Engineer: The starting design is a nanobody against a DUF2384 domain-containing protein from Spirosoma aureum, possibly one domain of it.

Target: MPAPDDDHIKRDQLPLSMAEDLADVLDLTDKEMATILTISIRTYHRLKQKGLLNPVASERLLMLKDLAEYGLEVFEDQSNFNEWLRFPLQELSNNSPLNLLDTATGIARIKTILGRIDYGVFS

Nanobody: QVQLQESGGGLVQAGGSLRLSCAASGSTYSVVFMDWDRQAPGKQRELVATISGRGKIKYADSVKGRFTISRDNAKNTVYLQMNSLKPEDTAVYYCNARNLRNLGGGPDYWGQGTQVTVSS

Predicted complex (target, then binder):
């Protein structure tokens, strides 16, 4: 944690390898993950060694990870959750949830939809 | 809550083979990576092999070409096939599981370990 004991804030940068691991969980191609992170596919590939994502992409990765955690909890099945991510939904004008993950607003929308599915899930 | 049960350890002569198993039970949907670690007496625990739910595999350099990790999703079981065993492979082998919460971090769940002893 780079935060000092005063009001100074440093942006965290996450390793690309974390994005690669999350892409494996969500069955995403490199292009799909790069799109979600709002970086070019060329940048994504360049960072595969030991590269760090810029702060904006790092924050987006954490938002996606949070969504994935919730989706796995709701579906209790990785394959079913991944299938749902790709299924066109009427309330998204027949776009899939995956199609909305390239914006913060889209990610928030999908989390809301997951919350509606969640009724009856034991907690 | 995920429980891990290792089996398949034992005594074997150098050059021999063993197959370790790790059966997972409980809320296994949350497990996104499974690992095999080992720890020899007086040495640090080291990663041996990792497999993801979708089949992505990594090995430690010391075991590449001799060990094979695999999984059987129907049985929620991960295997470590150990061939061409050497006395240096003698260790307690641990099965580990990581969930998405600790992506990039250490394991969430641990097995009890199984002893592998390779005699010369």
């Amino acid at each position: 944690m780079p935060a000092p004991d005063d009001d100074h804030i440093k942006r965290d940068q996450l390793p690309l390898s974390m994005a690669e691991d999350l892409a494996d969980v969500l069955d995403l191609t490199d292009k799909e993950m790069a799109t979600i992170l709002t970086i070019s596919i060329r940048t994504y590939h360049r960072l595969k060694q030991k590269g760090l994502l810029n702060p904006v992409a790092s924050e987006r990765l954490l938002m996606l990870k949070d969504l994935a955690e919730y989706g796995l909890e709701v579906f209790e099945d990785q394959s079913n959750f991944n299938e749902w991510l790709r299924f066109p939904l009427q309330e998204l004008s027949n776009n899939s949830p995956l199609n909305l993950l390239d914006t913060a607003t889209g990610i928030a929308r999908i989390k809301t939809i997951l919350g509606r599915i969640d009724y009856g899930v034991f907690s | 809550q995920v429980q891990l049960q290792e089996s398949g350890g034992g005594l074997v002569q150098a050059g021999g083979s063993l197959r370790l198993s790790c059966a997972a039970s409980g809320s296994t949907y949350s497990v996104v990576f499974m690992d095999w670690d080992r720890q020899a007496p007086g040495k640090q625990r080291e990663l041996v092999a990792t497999i993801s739910g979708r089949g992505k595999i990594k090995y430690a350099d010391s075991v590449k070409g001799r060990f094979t990790i695999s999984r059987d999703n129907a049985k929620n079981t991960v295997y470590l096939q150990m061939n061409s065993l050497k006395p240096e492979d003698t260790a307690v082998y641990y099965c580990n599981a990581r969930n998405l919460r600790n992506l990039g971090g250490g394991p969430d769940y641990w097995g009890q370990g199984t002893q592998v002893t390779v005699s010369s």

How does it sit?

Analyst: All structures and outcomes here are computed, not measured. Numbering is sequential along each chain, not by an antibody scheme.

The nanobody covers an acidic, mostly helical surface. In CDR1, Tyr29 lies against target Leu72 and Glu76, Val32 against target Val25, and Phe33 against target Asp21. Tyr29 and Val31 make backbone hydrogen bonds with target Gln78. In CDR2, Ser52 hydrogen-bonds to target Asp24, and Arg54 forms a salt bridge with target Asp27. In CDR3, Leu100 and Leu103 cover the target's Met18, Asp21, Leu22, Lys65, Ala68 and Glu69, while Arg101 makes backbone hydrogen bonds with target Lys65 and Glu69.

Engineer: Each round modifies the best design so far. Tell me if p.Val32Phe + p.Leu100Gln compromises binding.

Analyst: Yes, predicted binding is badly compromised, and no reliable pose emerges. Phenylalanine may crowd target Val25, while polar glutamine may poorly replace leucine against target Leu22 and Ala68.

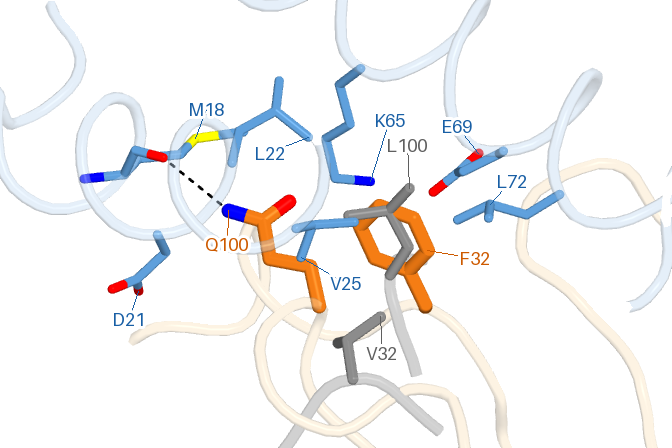
Close-up of p.Val32Phe + p.Leu100Gln near target Leu22, Val25 and Lys65, with old side chains gray, new ones orange and target residues blue. Throughout, dashed lines are the polar contacts of just the one model drawn; the text counts only contacts that most of the models share.

Engineer: Which direction does affinity move with p.Tyr29Gln + p.Val32Ala?

Analyst: Sharply downward in the prediction, leaving the pose uncertain. Losing the ring against target Leu72 and shortening the side chain against target Val25 probably removes useful hydrophobic contact.

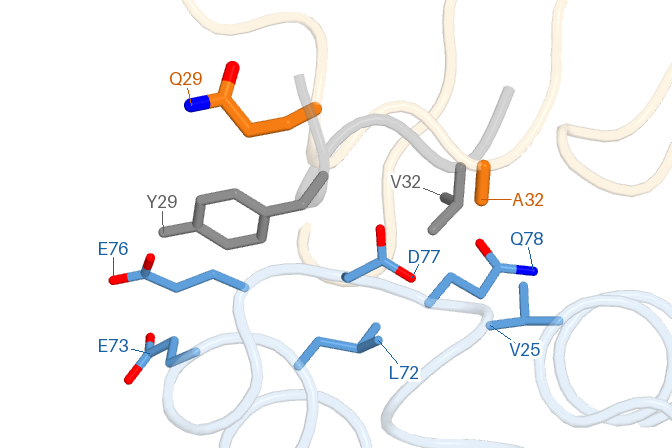
p.Tyr29Gln + p.Val32Ala near target Val25, Leu72 and Glu76.

Engineer: Is binding lost with p.Arg101Lys + p.Leu103Lys?

Analyst: Yes, predicted binding declines steeply, with no dependable placement. Lysine could keep Arg101's charge and backbone bonds, but at 103 it brings charge to target Met18 and Leu22. That seems the likelier cost.

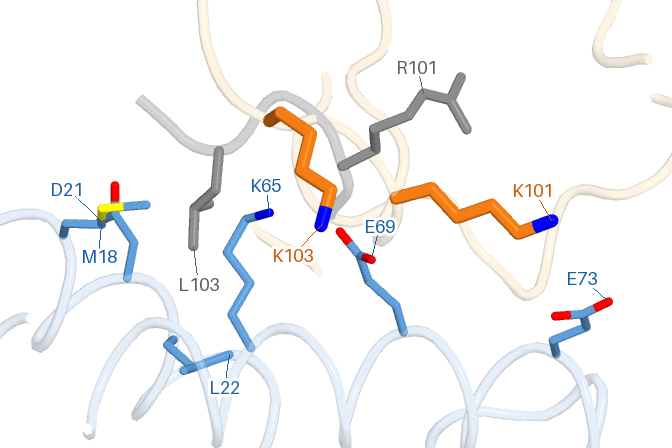
p.Arg101Lys + p.Leu103Lys laid onto the earlier pose, near target Met18, Leu22 and Glu69.

Engineer: How would p.Val32Arg + p.Phe33Tyr change the interaction?

Analyst: It would weaken it greatly, by the prediction, and the pose is unresolved. Long, charged arginine may not suit valine's place against target Val25. Tyrosine adds a hydroxyl to the ring by target Asp21, with unknown effect.

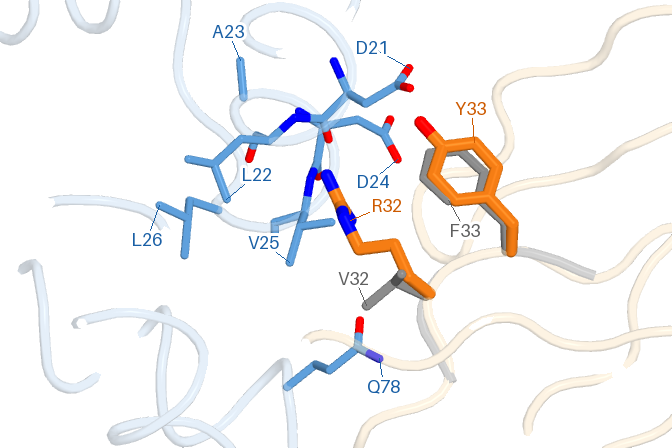
p.Val32Arg + p.Phe33Tyr laid onto the earlier pose, near target Asp21 and Val25.

Engineer: Tell me if p.Tyr29Phe + p.Ser30Arg compromises binding.

Analyst: It doesn't; it strengthens predicted binding. Phe29 keeps tyrosine's contacts and also meets target Glu73. Ser30 has no lasting contact, whereas Arg30 forms a salt bridge with that glutamate. The charge pairing plausibly helps, though either substitution may contribute. Both carry forward.

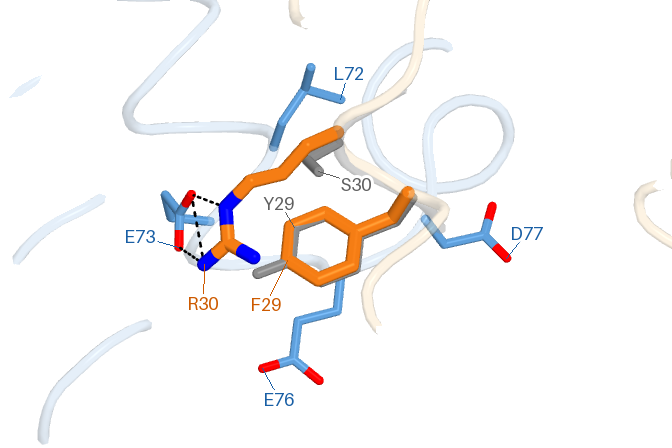
p.Tyr29Phe + p.Ser30Arg near target Leu72, Glu73 and Glu76.

Engineer: Which way does affinity move with p.Phe33Ser + p.Arg101Tyr?

Analyst: Predicted affinity falls a long way, and no pose is trustworthy. Serine removes the ring against target Asp21. Arg101 bonds to target Lys65 through backbone, but its charge may also matter on this acidic surface.

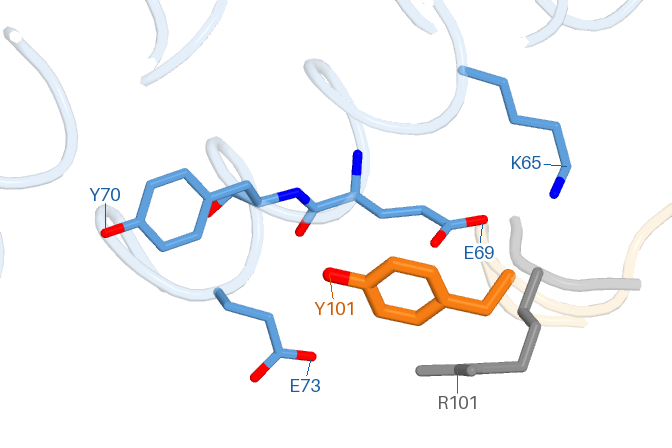
p.Arg101Tyr laid onto the earlier pose, near target Lys65, Glu69 and Glu73.

Engineer: Is binding lost with p.Arg54Lys + p.Leu103Asp?

Analyst: Yes, the predicted decline is large, without a settled pose. Lysine may not reproduce arginine's bonds to target Asp27 and the Asp24 backbone. Aspartate replaces a hydrophobic contact and probably repels target Asp21.

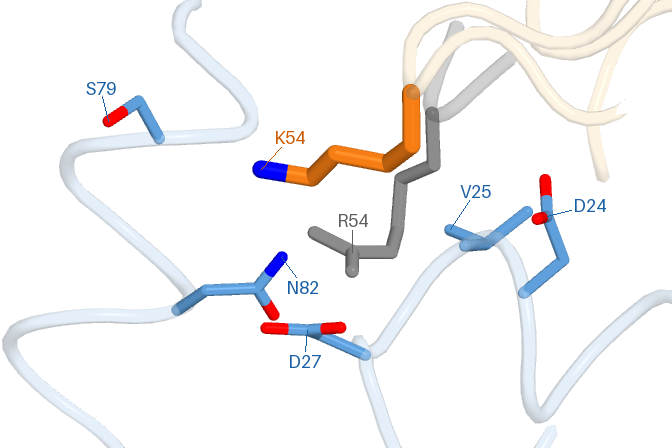
p.Arg54Lys near target Asp24 and Asp27.

Engineer: How would p.Phe29Leu + p.Leu100Ile change the interaction?

Analyst: It would weaken the modelled interaction. Leu29 keeps target Glu76 but loses Leu72, Glu73 and the Gln78 bond, suggesting the ring's breadth matters. Ile100 keeps target Ala68, Glu69 and Leu72 but leaves Lys65. The nanobody's Val31 also loses its backbone bond, although Phe33 gains target Asp24.

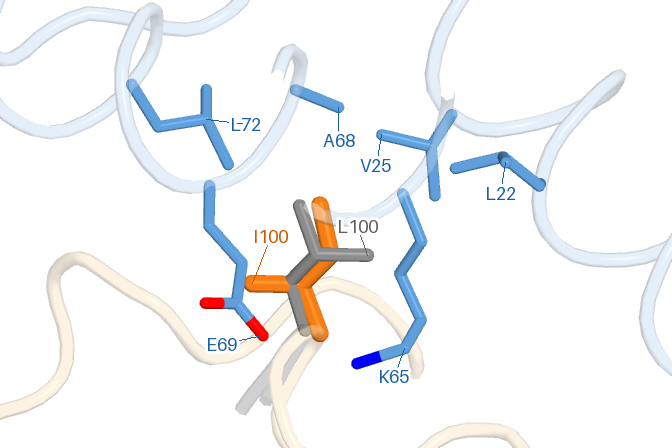
p.Leu100Ile near target Lys65, Ala68, Glu69 and Leu72.

Engineer: Tell me if p.Ser52Pro + p.Leu103Tyr compromises binding.

Analyst: Yes, severely in the prediction, which finds no convincing arrangement. Proline lacks the hydroxyl that bonds to target Asp24 and constrains the backbone. Tyrosine may be too bulky beside target Met18 and Leu22.

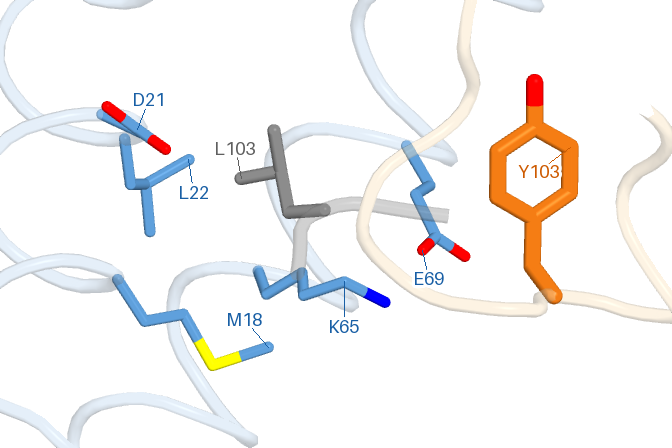
p.Leu103Tyr laid onto the earlier pose, near target Met18, Asp21 and Leu22.

Engineer: Which direction does affinity move with p.Phe33Ser + p.Ser52Tyr?

Analyst: Far downward, as computed. Ser33 no longer holds target Asp21. Tyr52 now rests there but gives up serine's bond to target Asp24, so supplying a ring from another position apparently doesn't compensate.

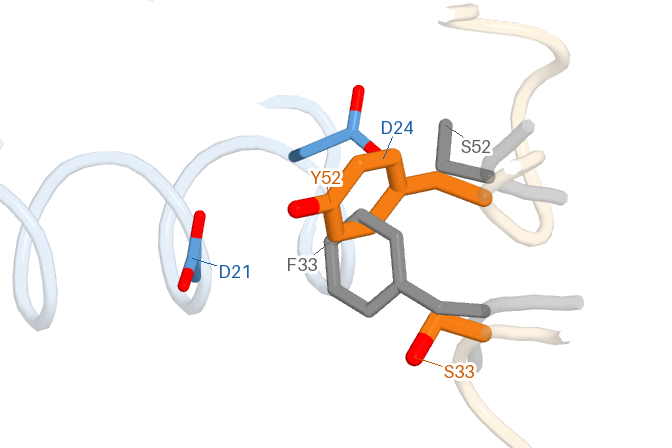
p.Phe33Ser + p.Ser52Tyr near target Asp21 and Asp24.

Engineer: Is binding lost with p.Leu100Ile + p.Asp108Arg?

Analyst: No, predicted binding gains. Ile100 again leaves target Lys65 while keeping Ala68, Glu69 and Leu72. The nanobody's Phe33 gains target Asp24, and Arg101 forms a salt bridge with target Glu69. Position 108 has no stable contact before or after, though its charge reversal may suit the acidic site from a distance. Both carry forward, with credit unresolved.

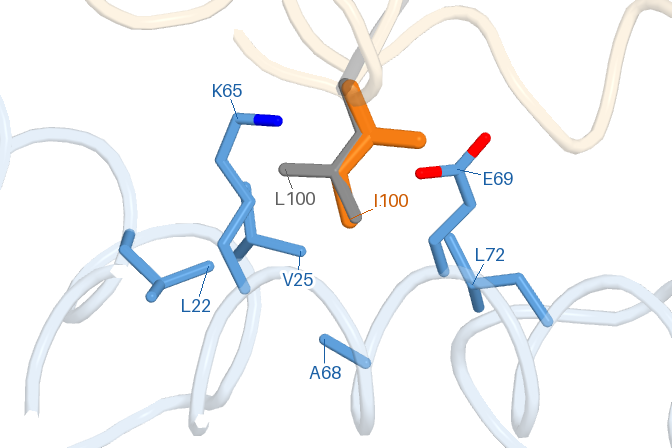
p.Leu100Ile amid target Ala68, Glu69 and Leu72.

Engineer: How would p.Ser52Asp + p.Leu103Glu change the interaction?

Analyst: It is expected to weaken it drastically, with no credible pose. Ser52's hydrogen bond and Leu103's hydrophobic contact give way to carboxylates near target Asp24 and Asp21, probably causing repulsion.

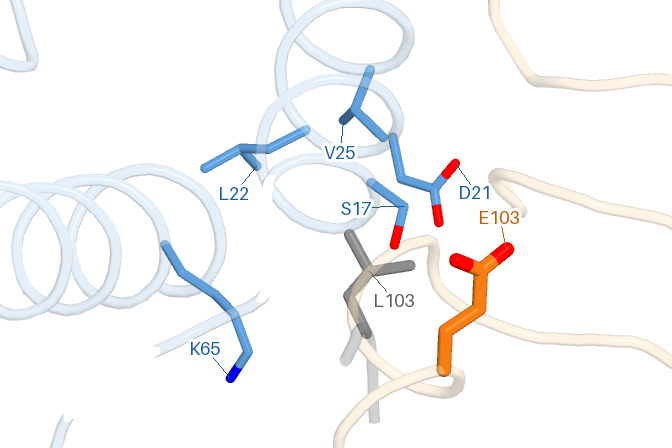
p.Leu103Glu laid onto the earlier pose, near target Asp21, Leu22 and Lys65.

Engineer: Tell me if p.Phe29Tyr + p.Ile100Leu compromises binding.

Analyst: Yes, these reversions reduce predicted binding. Tyr29 adds a hydrogen bond to target Glu73. Leu100 adds target Val25 and a backbone bond to target Lys65, while Arg101 loses its own. The added contacts don't explain the decline.

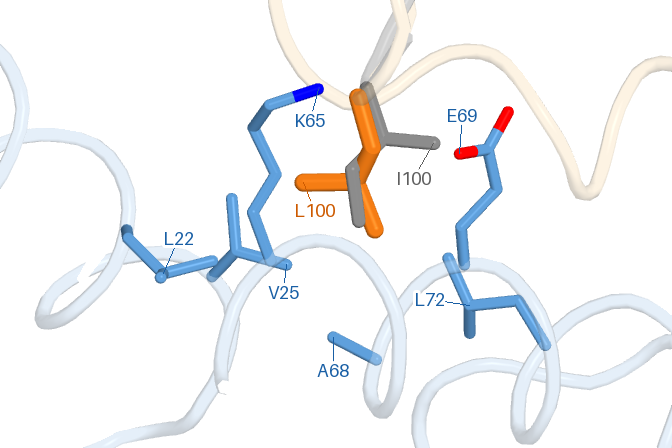
p.Ile100Leu near target Val25, Lys65 and Leu72.

Engineer: Which way does affinity move with p.Arg30Gln + p.Gly104Ser?

Analyst: Steeply downward, in the prediction. Neutral Gln30 loses the salt bridge to target Glu73, which Arg101 picks up. Ser104 rests against target Met18, which glycine only grazes, and may restrict the loop. Elsewhere, Phe29 leaves target Glu73, Ile100 trades target Leu72 for Leu22, and Arg101 loses its backbone bond. The grip apparently shifts unfavorably.

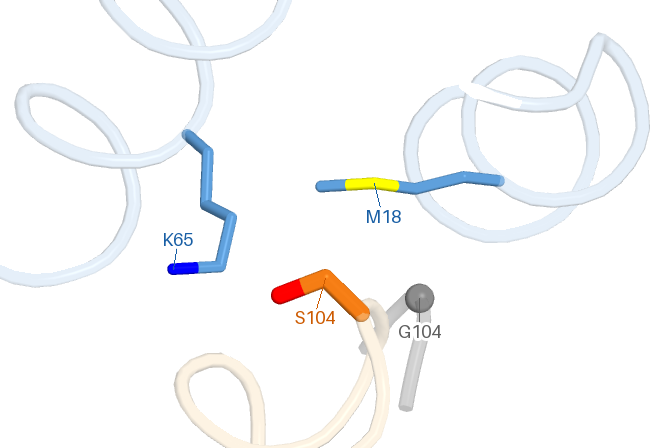
p.Gly104Ser near target Met18 and Lys65.

Engineer: Is binding lost with p.Ile57Thr + p.Asn99Asp?

Analyst: No, it's predicted to improve. Neither position, in CDR2 and CDR3 respectively, has a persistent target contact before or after, and Arg101 loses its salt bridge with target Glu69. Contacts don't explain this gain. Both substitutions carry forward.

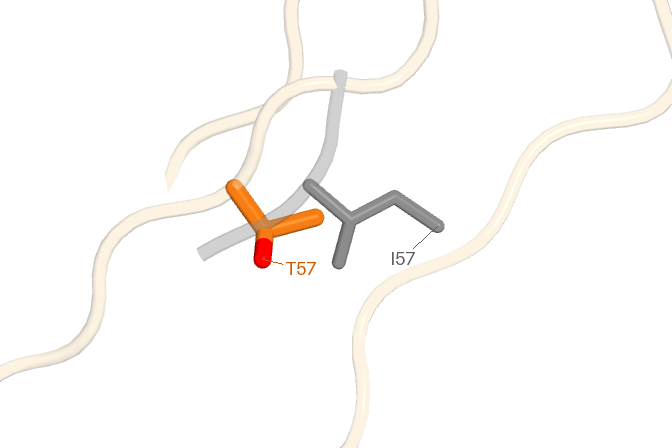
p.Ile57Thr, with no target residue close enough to draw.

Engineer: How would p.Phe29Tyr + p.Gly104Arg change the interaction?

Analyst: It would weaken predicted binding. Tyr29 keeps phenylalanine's contacts, Arg104 leans more fully on target Met18, and the nanobody's Gly53 and Arg54 gain hydrogen bonds around target Ala23 and Asp24. Those contacts leave the decline unexplained, though glycine's flexibility may matter.

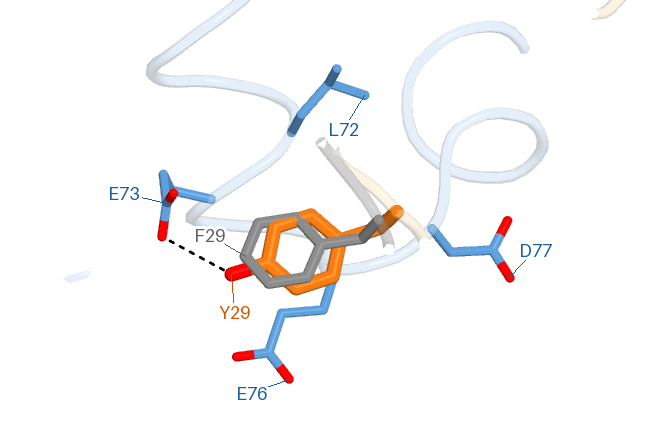
p.Phe29Tyr near target Leu72, Glu73 and Glu76.

Engineer: Tell me if p.Val32Leu + p.Arg54Asn compromises binding.

Analyst: Yes, predicted binding drops heavily. Asn54 bonds to the target's Asp24 backbone but loses the Asp27 salt bridge. Leu32 keeps target Val25 and reaches Leu72, and Ile100 gains target Leu22. Yet Phe29, Val31 and Arg101 lose their backbone bonds to the target. The missing charge, a displaced CDR1, or both could be responsible.

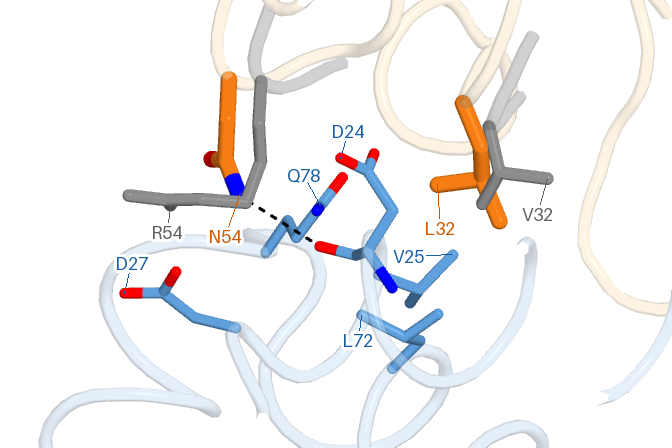
p.Val32Leu + p.Arg54Asn near target Val25, Asp27 and Leu72.

Engineer: Which design comes out best, and what does this target want?

Analyst: The best carries p.Tyr29Phe + p.Ser30Arg + p.Ile57Thr + p.Asn99Asp + p.Leu100Ile + p.Asp108Arg. Its predicted binding is far better than the starting design's, with a confidently modelled interface.

Final sequence: QVQLQESGGGLVQAGGSLRLSCAASGSTFRVVFMDWDRQAPGKQRELVATISGRGKTKYADSVKGRFTISRDNAKNTVYLQMNSLKPEDTAVYYCNARDIRNLGGGPRYWGQGTQVTVSS

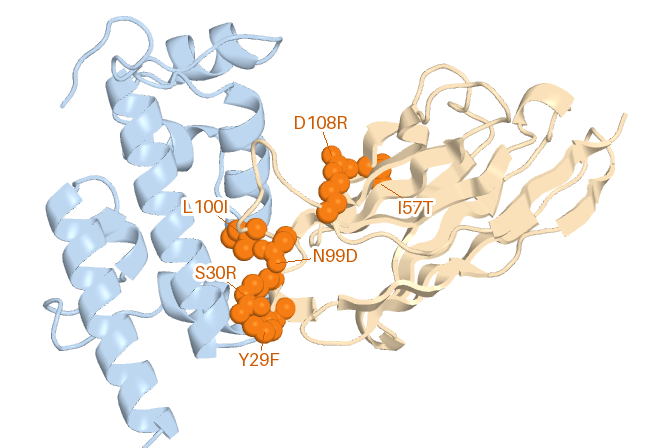
The final complex, with the target pale blue, the nanobody pale orange and side chains that differ from the start as orange spheres.

Analyst: The predictions favor hydrophobic contacts supported by arginines facing the target's acids. That means Phe29 against target Leu72, compact Val32 against target Val25, Phe33 against target Asp21, and aliphatic Ile100 and Leu103 against target Ala68 and Leu22 respectively. The nanobody's Arg30, Arg54 and Arg98 pair with target Glu73, Asp27 and Asp21 respectively. Small, polar Ser52 bonds to target Asp24, while backbone bonds from Phe29, Val31 and Arg101 hold target Gln78 and Lys65.

Since substitutions come in pairs, individual preferences remain inferences. On the nanobody, the predictions argue against charge or extra bulk at 103, resizing Val32, removing the rings at 29 or 33, replacing Ser52 or Gly104, and neutralizing Arg30 or Arg54.